Interviewer: The target is a restriction endonuclease from Gammaproteobacteria, possibly one domain of it: MNELLINKTYSCPYCGERIDTFIDTSQGNHQTVEDCSVCCRPIELNIEIDISSQEVNLTAQTDSE

The starting antibody Fv, numbered sequentially along each chain, is: VH: EVQLVESGGGLVQPGGSLRLSCAASGFTVSNRDMTWVRQAPGKGLEWIGYIDSNDGYAYYASWAKSRSTISRDTSKNTVYLQMGSLRAEDMAVYYCARENLVLGAAMDAWGQGTTVTVSS VL: AIRMTQSPSSFSASTGDRVTITCQASESIGKLLSWYQQKPGKAPKLLIYYASNLQSGVPSRFSGSGSGTDFTLTISSLQPEDFATYYCAQSLLTVDTERVFGGGTKVEIK

The predicted pose of the binder on its target:
Amino acid sequence: MNELLINKTYSCPYCGERIDTFIDTSQGNHQTVEDCSVCCRPIELNIEIDISSQEVNLTAQTDSE
Amino acid sequence: EVQLVESGGGLVQPGGSLRLSCAASGFTVSNRDMTWVRQAPGKGLEWIGYIDSNDGYAYYASWAKSRSTISRDTSKNTVYLQMGSLRAEDMAVYYCARENLVLGAAMDAWGQGTTVTVSS
Amino acid sequence: AIRMTQSPSSFSASTGDRVTITCQASESIGKLLSWYQQKPGKAPKLLIYYASNLQSGVPSRFSGSGSGTDFTLTISSLQPEDFATYYCAQSLLTVDTERVFGGGTKVEIK
């Protein structure tokens, strides 16, 4: 039985701090927004998931990009 | 077939440094988090650090942070460990391992290791 | 950092015995715990991920249970090839948490 959420980290594009996040694998490839837990600015996350190859790619951007 | 081959071990002097390589085949290192683990003779496994697949950011155990660098060369499909200021307690077999994020970052493939001996 | 306490550190058993190994985390790690088998002179091999899920190719006599801080690896009927050292490891990815192995449990032939 697989968990639907996986744990990942990334660098905040504003302040550079490492941020923890959880990715919902049931959504497949998707884009979401979360606030940085340190500087509170909105981060756009682009999530690419290939379940068959078991690969996950996460890209974090400022919302003006 | 997934394979990890460590190299660069051997005899080093105290205060010296090591530079180990982990050549991967059967998958691309830029698509998986990669981990270094060591094992001193007769002792347990000790995590050293890992390198993030997405942005190449490296994390380290607190004891390793000040003297270790984990890096990668994606064109050679290879991950590296550099460690300086070596001491007797650094004598160990050094393993690289591939993490599988979908399996909760379990280490689903391991190399056979490379041995580092620190002379007295 | 999270500490992983594994017990017992070693014990002797006979083929056919039911074997139980425990691992305790100093803080809750949910189900983000894996189990590894290591034979002398060999690299570790993944047995169990997410505390209870069997890795492909691992015999069904191996099972895992637990969540939070207390975890158990069970071998229902020990086989000759199961005499080895077993390690647990937490796999939680956070900026404040190191990955840590338990101290290992050596299963020896009686």

Designer: All structures and outcomes here are computed, so the verdicts reflect predicted interface scores, not measured affinities.

Interviewer: What does light N53W do?

Designer: Predicted affinity falls. Light N53 only grazes target M1, and with the bulky tryptophan the complex cannot be modelled reliably. So faint a contact does not explain the loss.

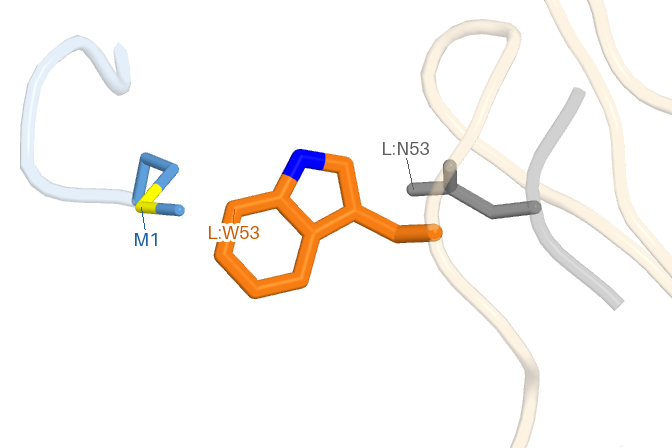
Light N53W near target M1, with the old side chain gray, the new one orange and target residues blue. Here and below, any dashes link polar atoms that lie close in one sampled model; the text follows the consensus of the predictions, so the two can differ.

Interviewer: And heavy N100L?

Designer: It is inferior by the score. The asparagine hydrogen-bonds to target Q54 and rests against it. Leucine's side chain cannot make that bond, which may be why no clear binding mode emerges.

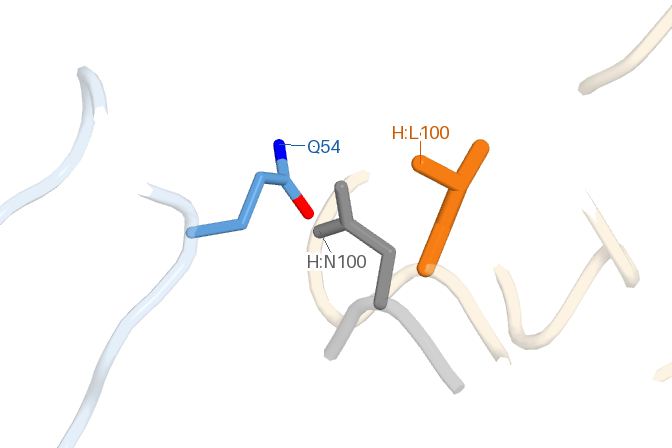
Heavy N100L beside target Q54.

Interviewer: What about heavy R32T + heavy L101Y + light N53L?

Designer: The modelled interface deteriorates. Originally, heavy R32 hydrogen-bonds to the backbone of target S53, and heavy L101 lies against target I6, K8 and V56. The new design's placement is uncertain, and no substitution can be singled out.

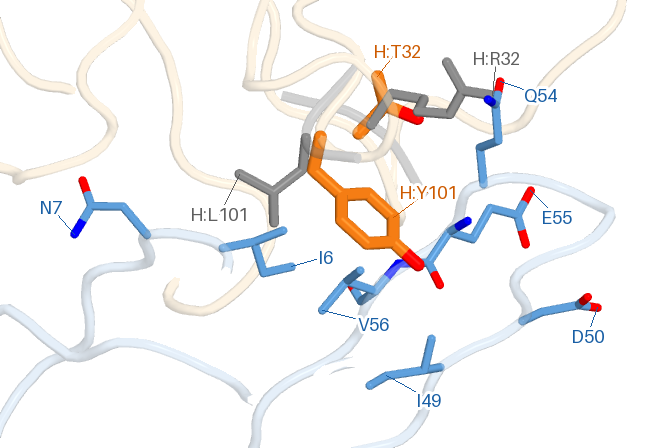
Heavy R32T + L101Y, laid onto the earlier pose, near target I6, Q54, E55 and V56.

Interviewer: How does heavy R32V + light T94A fare?

Designer: It is expected to hurt. Valine cannot reproduce arginine's side-chain hydrogen bond, and alanine offers target D20 less surface than threonine. Either could matter, but the new contacts are unresolved.

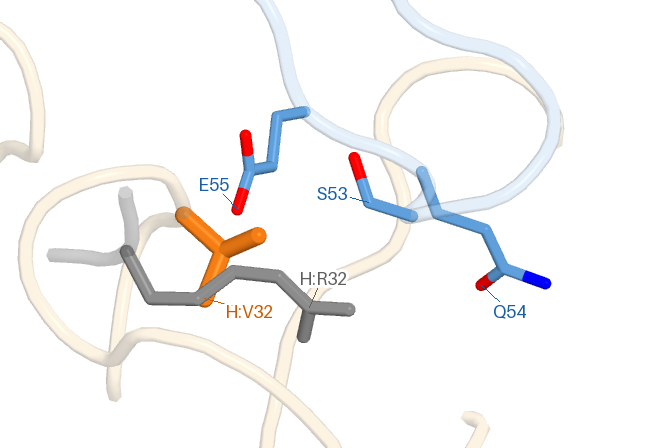
Heavy R32V near target S53, Q54 and E55.

Interviewer: What happens with heavy Y59F?

Designer: Predicted affinity rises sharply, and this design replaces the start as the reference. Removing the hydroxyl gives up hydrogen bonds to target T9 and R18, which the ring now merely brushes. Light V95 gains packing against target D20, while heavy L101 loses it against target I6. Perhaps the hydroxyl enforces a less favorable fit, though the contacts hardly explain so large a gain.

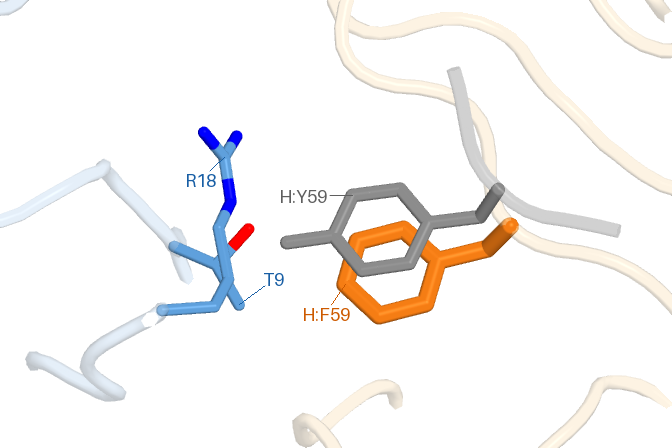
Heavy Y59F beside target T9 and R18.

Interviewer: And heavy Y57R?

Designer: It is far inferior by the score. The tyrosine lies against target R18. Arginine would put like charges together, a plausible reason the antibody finds no definite placement.

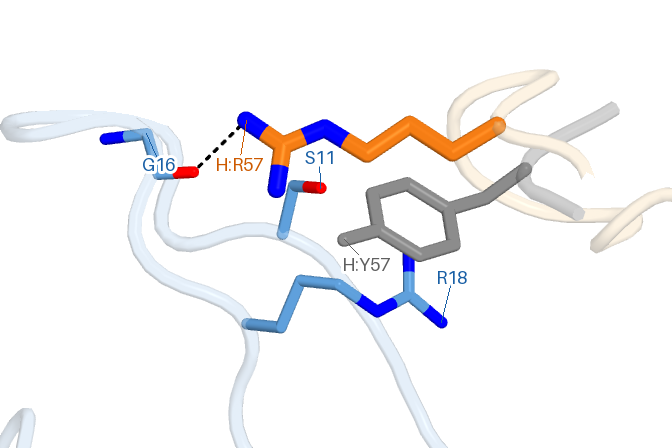
Heavy Y57R near target S11, G16 and R18.

Interviewer: What does light L32Y do?

Designer: Predicted affinity is essentially unchanged, so the reference stays. Leucine skims target N7, whereas tyrosine settles against it and hydrogen-bonds to the backbone of target L5. Light L92 also packs against target N7, yet these additions bring no clear benefit.

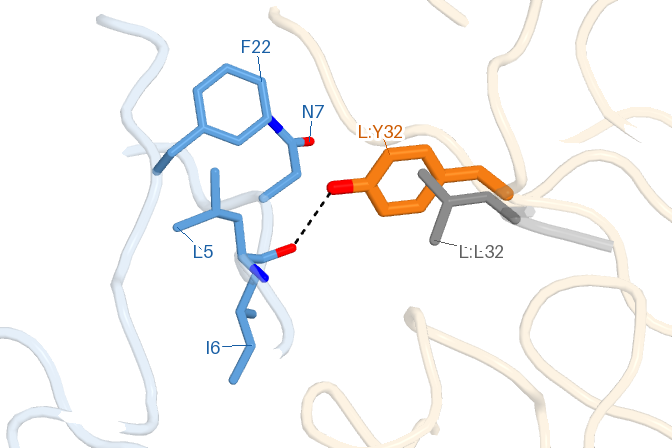
Light L32Y near target L5, I6 and N7.

Interviewer: How about heavy S53D + heavy L101N + light Y50P?

Designer: The modelled interface deteriorates badly. Heavy L101 leans on target K8, while the other two positions make only glancing contacts. Losing hydrophobic packing, adding a charge or constraining a loop with proline could each contribute, but there is no dependable structure to inspect.

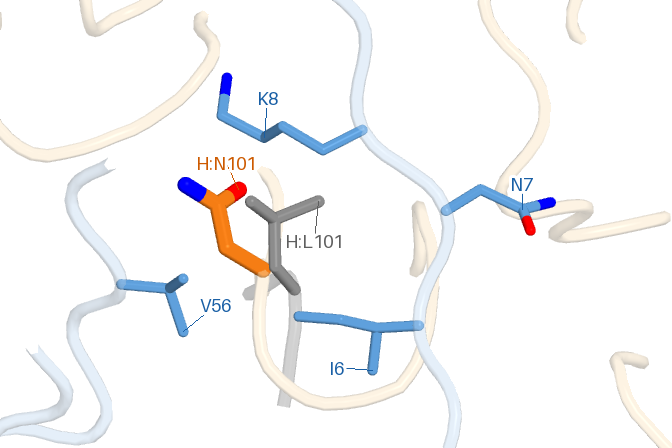
Heavy L101N, laid onto the earlier pose, near target I6, K8 and V56.

Interviewer: And heavy R32Y + light V95P?

Designer: Predicted affinity falls steeply. The tyrosine preserves arginine's contacts with target S53 and E55. Proline still meets target R18 but loses valine's packing and backbone hydrogen bond with target D20. Lacking a backbone NH, proline is the likelier cause, although it is not isolated.

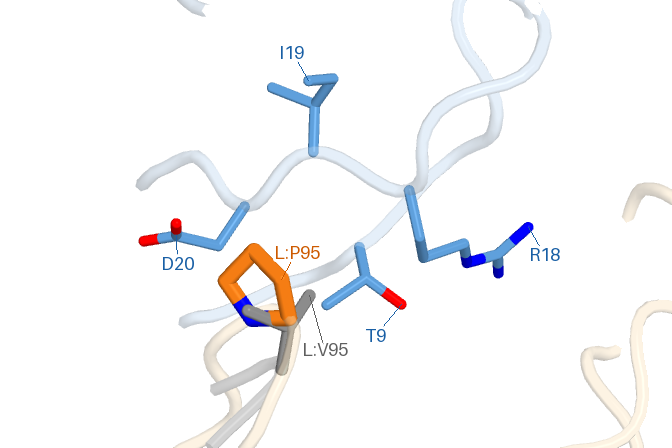
Light V95P near target R18, I19 and D20.

Interviewer: What comes of heavy N100S + light G30V?

Designer: The pair is expected to reduce affinity greatly. Serine may be too short to keep asparagine's hold on target Q54, and valine may strain the loop near target M1. The complex is too uncertain to tell.

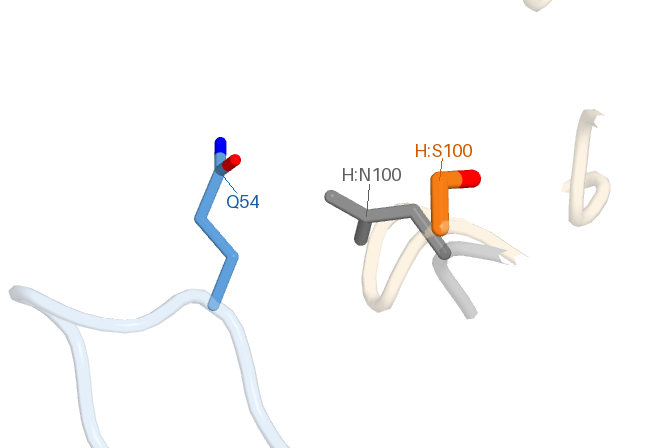
Heavy N100S, laid onto the earlier pose, beside target Q54.

Interviewer: What about heavy N54S + light K31Y?

Designer: The modelled interface improves, and both enter the reference. Serine keeps the hydrogen bond to the backbone of target L58 but sheds packing against target N57 and L58. Tyrosine rests on target M1, which lysine scarcely reaches. Light V95 also picks up target I19, while heavy D33 loses its salt bridge to target K8. The new hydrophobic contacts may outweigh the losses.

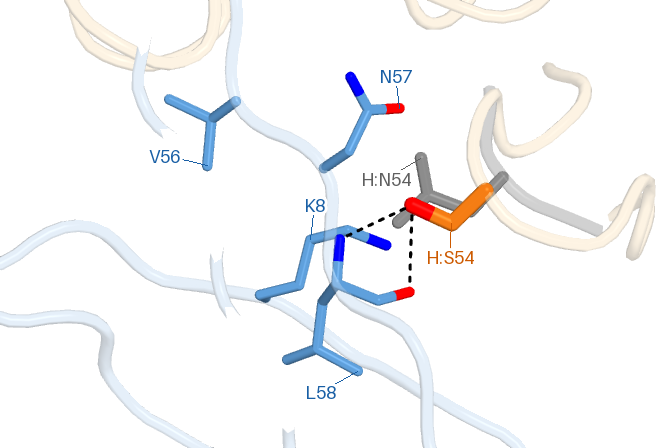
Heavy N54S near target K8, N57 and L58.

Interviewer: And heavy S30D + heavy N31H + light L32Y?

Designer: This design is superior by the score and becomes the reference. The aspartate, like serine, only grazes target N57. Histidine retains packing against target E55 but drops the hydrogen bond to target N57, which heavy S54 now supplies. Light Y32 adds packing and a hydrogen bond with target N7. Since that substitution alone is neutral in an earlier design, credit goes to the combination.

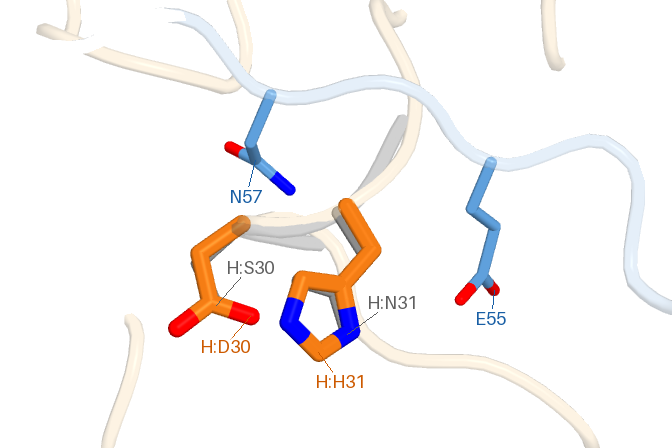
Heavy S30D + N31H near target E55 and N57.

Interviewer: What does heavy N100L do in this background?

Designer: It is expected to hurt substantially. Leucine loses the hydrogen bond and nearly all contact with target Q54. Other contacts shift, and even the return of heavy D33's salt bridge to target K8 does not compensate. The position appears to need its amide.

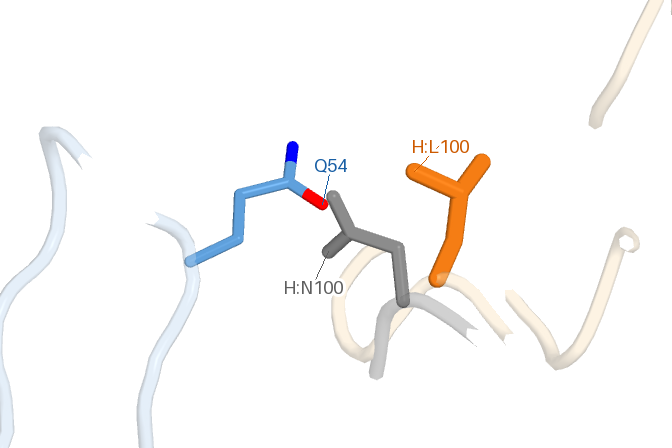
Heavy N100L beside target Q54.

Interviewer: How does heavy H31N + Y57K fare?

Designer: Predicted affinity drops a long way, with no trustworthy arrangement of the complex. Asparagine restores the starting residue beside target E55, while lysine replaces the ring against target R18. Repulsion would fit the arginine result there, though the reversion may contribute.

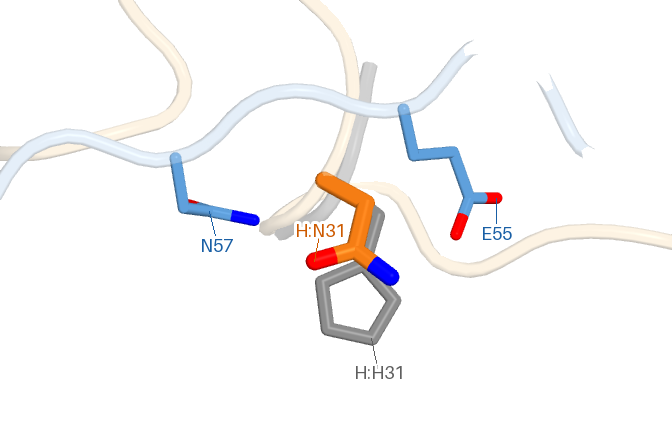
Heavy H31N, laid onto the earlier pose, near target E55 and N57.

Interviewer: And heavy Y57W + light Y50F?

Designer: It is inferior by the score. Tryptophan still lies against target R18, and phenylalanine trades faint contacts with the target's N-terminal stretch for packing against target L4. Despite gains elsewhere, heavy S54 loses its hydrogen bonds to target N57 and L58, and light Y32 its bond to target N7, which may explain the decline.

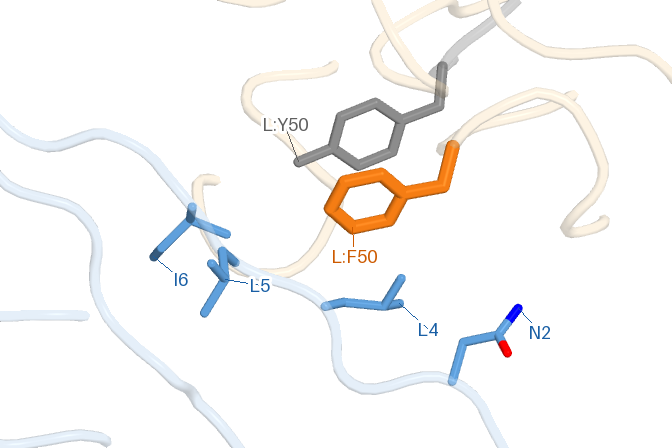
Light Y50F near target N2, L4, L5 and I6.

Interviewer: What happens with heavy D30K + light L93G?

Designer: The pair is expected to reduce affinity. Lysine stays at the fringe of target N57, while glycine gives up leucine's packing against target N7 and T9. Heavy S54 again loses its hydrogen bonds, and a new salt bridge from heavy R32 to target E55 apparently cannot make up the difference.

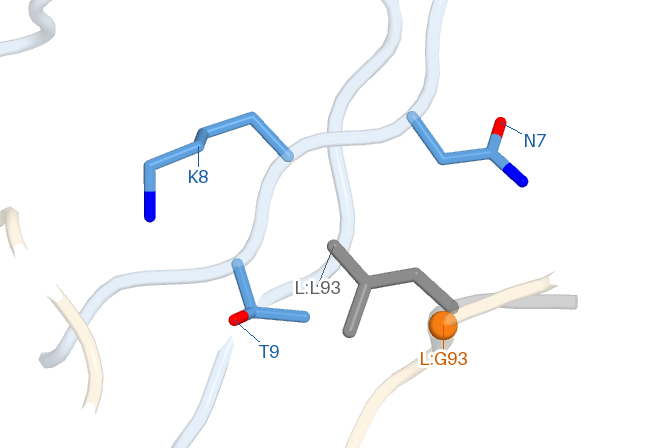
Light L93G near target N7, K8 and T9.

Interviewer: How about heavy F27N + heavy H31Q + light Y50V?

Designer: The modelled interface deteriorates markedly. Glutamine keeps histidine's contact with target E55, asparagine newly brushes that residue, and valine loses tyrosine's faint contacts. These small changes do not explain the result; perhaps the two lost aromatic rings support their loops.

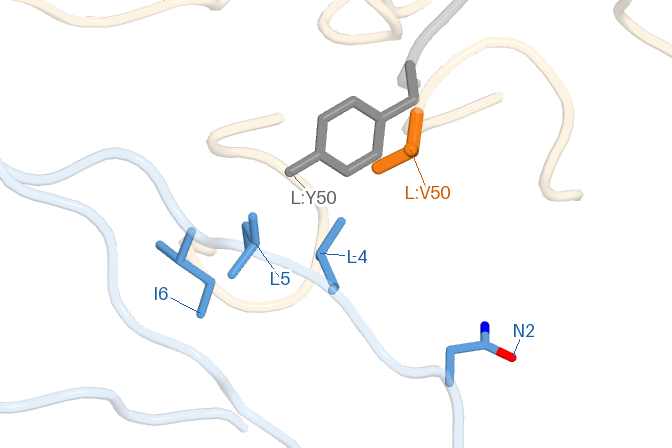
Light Y50V near target N2, L4, L5 and I6.

Interviewer: And heavy D55Y?

Designer: Predicted affinity falls sharply. The aspartate forms a salt bridge with target R18. A large, neutral ring cannot replace it, which probably explains why the binding mode becomes unclear.

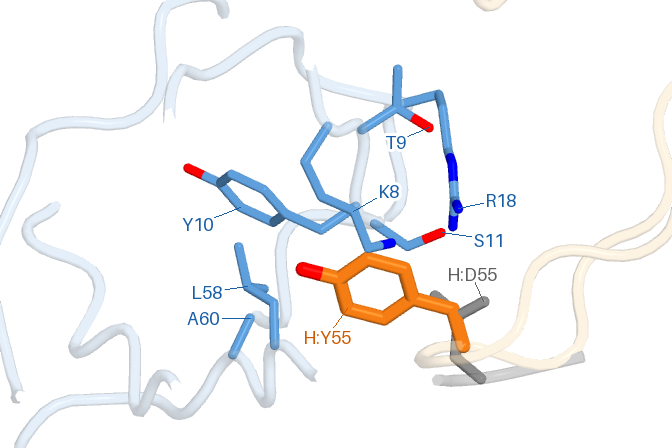
Heavy D55Y, laid onto the earlier pose, near target K8, S11 and R18.

Interviewer: Which design is best overall?

Designer: The one carrying heavy S30D + N31H + N54S + Y59F and light K31Y + L32Y. It is far superior to the start by the score, with a confidently modelled interface: VH: EVQLVESGGGLVQPGGSLRLSCAASGFTVDHRDMTWVRQAPGKGLEWIGYIDSSDGYAFYASWAKSRSTISRDTSKNTVYLQMGSLRAEDMAVYYCARENLVLGAAMDAWGQGTTVTVSS VL: AIRMTQSPSSFSASTGDRVTITCQASESIGYYLSWYQQKPGKAPKLLIYYASNLQSGVPSRFSGSGSGTDFTLTISSLQPEDFATYYCAQSLLTVDTERVFGGGTKVEIK

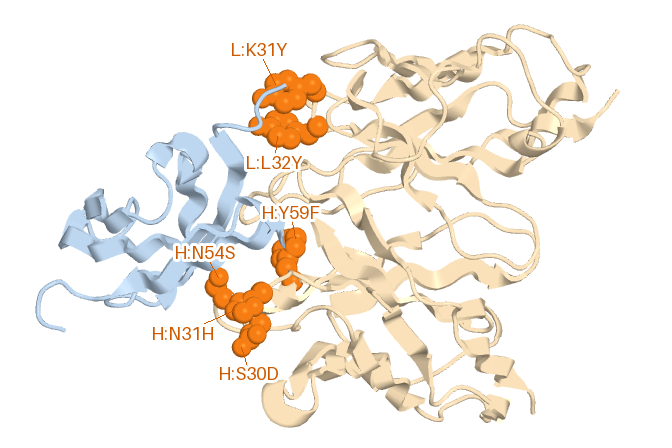
The final complex, with the target pale blue, the binder pale orange and side chains that differ from the start as orange spheres.

Interviewer: What does this target want from a binder?

Designer: The predictions favor acidic and aromatic partners for its basic patch: heavy D52 paired with target K8 and R18, and heavy D55 and Y57 against target R18. Nearby, phenylalanine is preferred to tyrosine at heavy 59, the clearest single gain.

Along target S53 to L58, they favor polar partners, especially heavy N100's amide at target Q54, with heavy R32 and S54 bonding to the backbone and heavy H31 against target E55. Hydrophobic packing comes from heavy L101 and V102 and light L93 and V95. Light Y31 and Y32 cover target M1 and N7, though their benefit appears only in combinations.

The predictions argue against a positive charge at heavy 57, a bulky neutral ring at heavy 55 and leucine at heavy 100. Less certainly, they discourage proline at light 95, glycine at light 93 and replacing light Y50.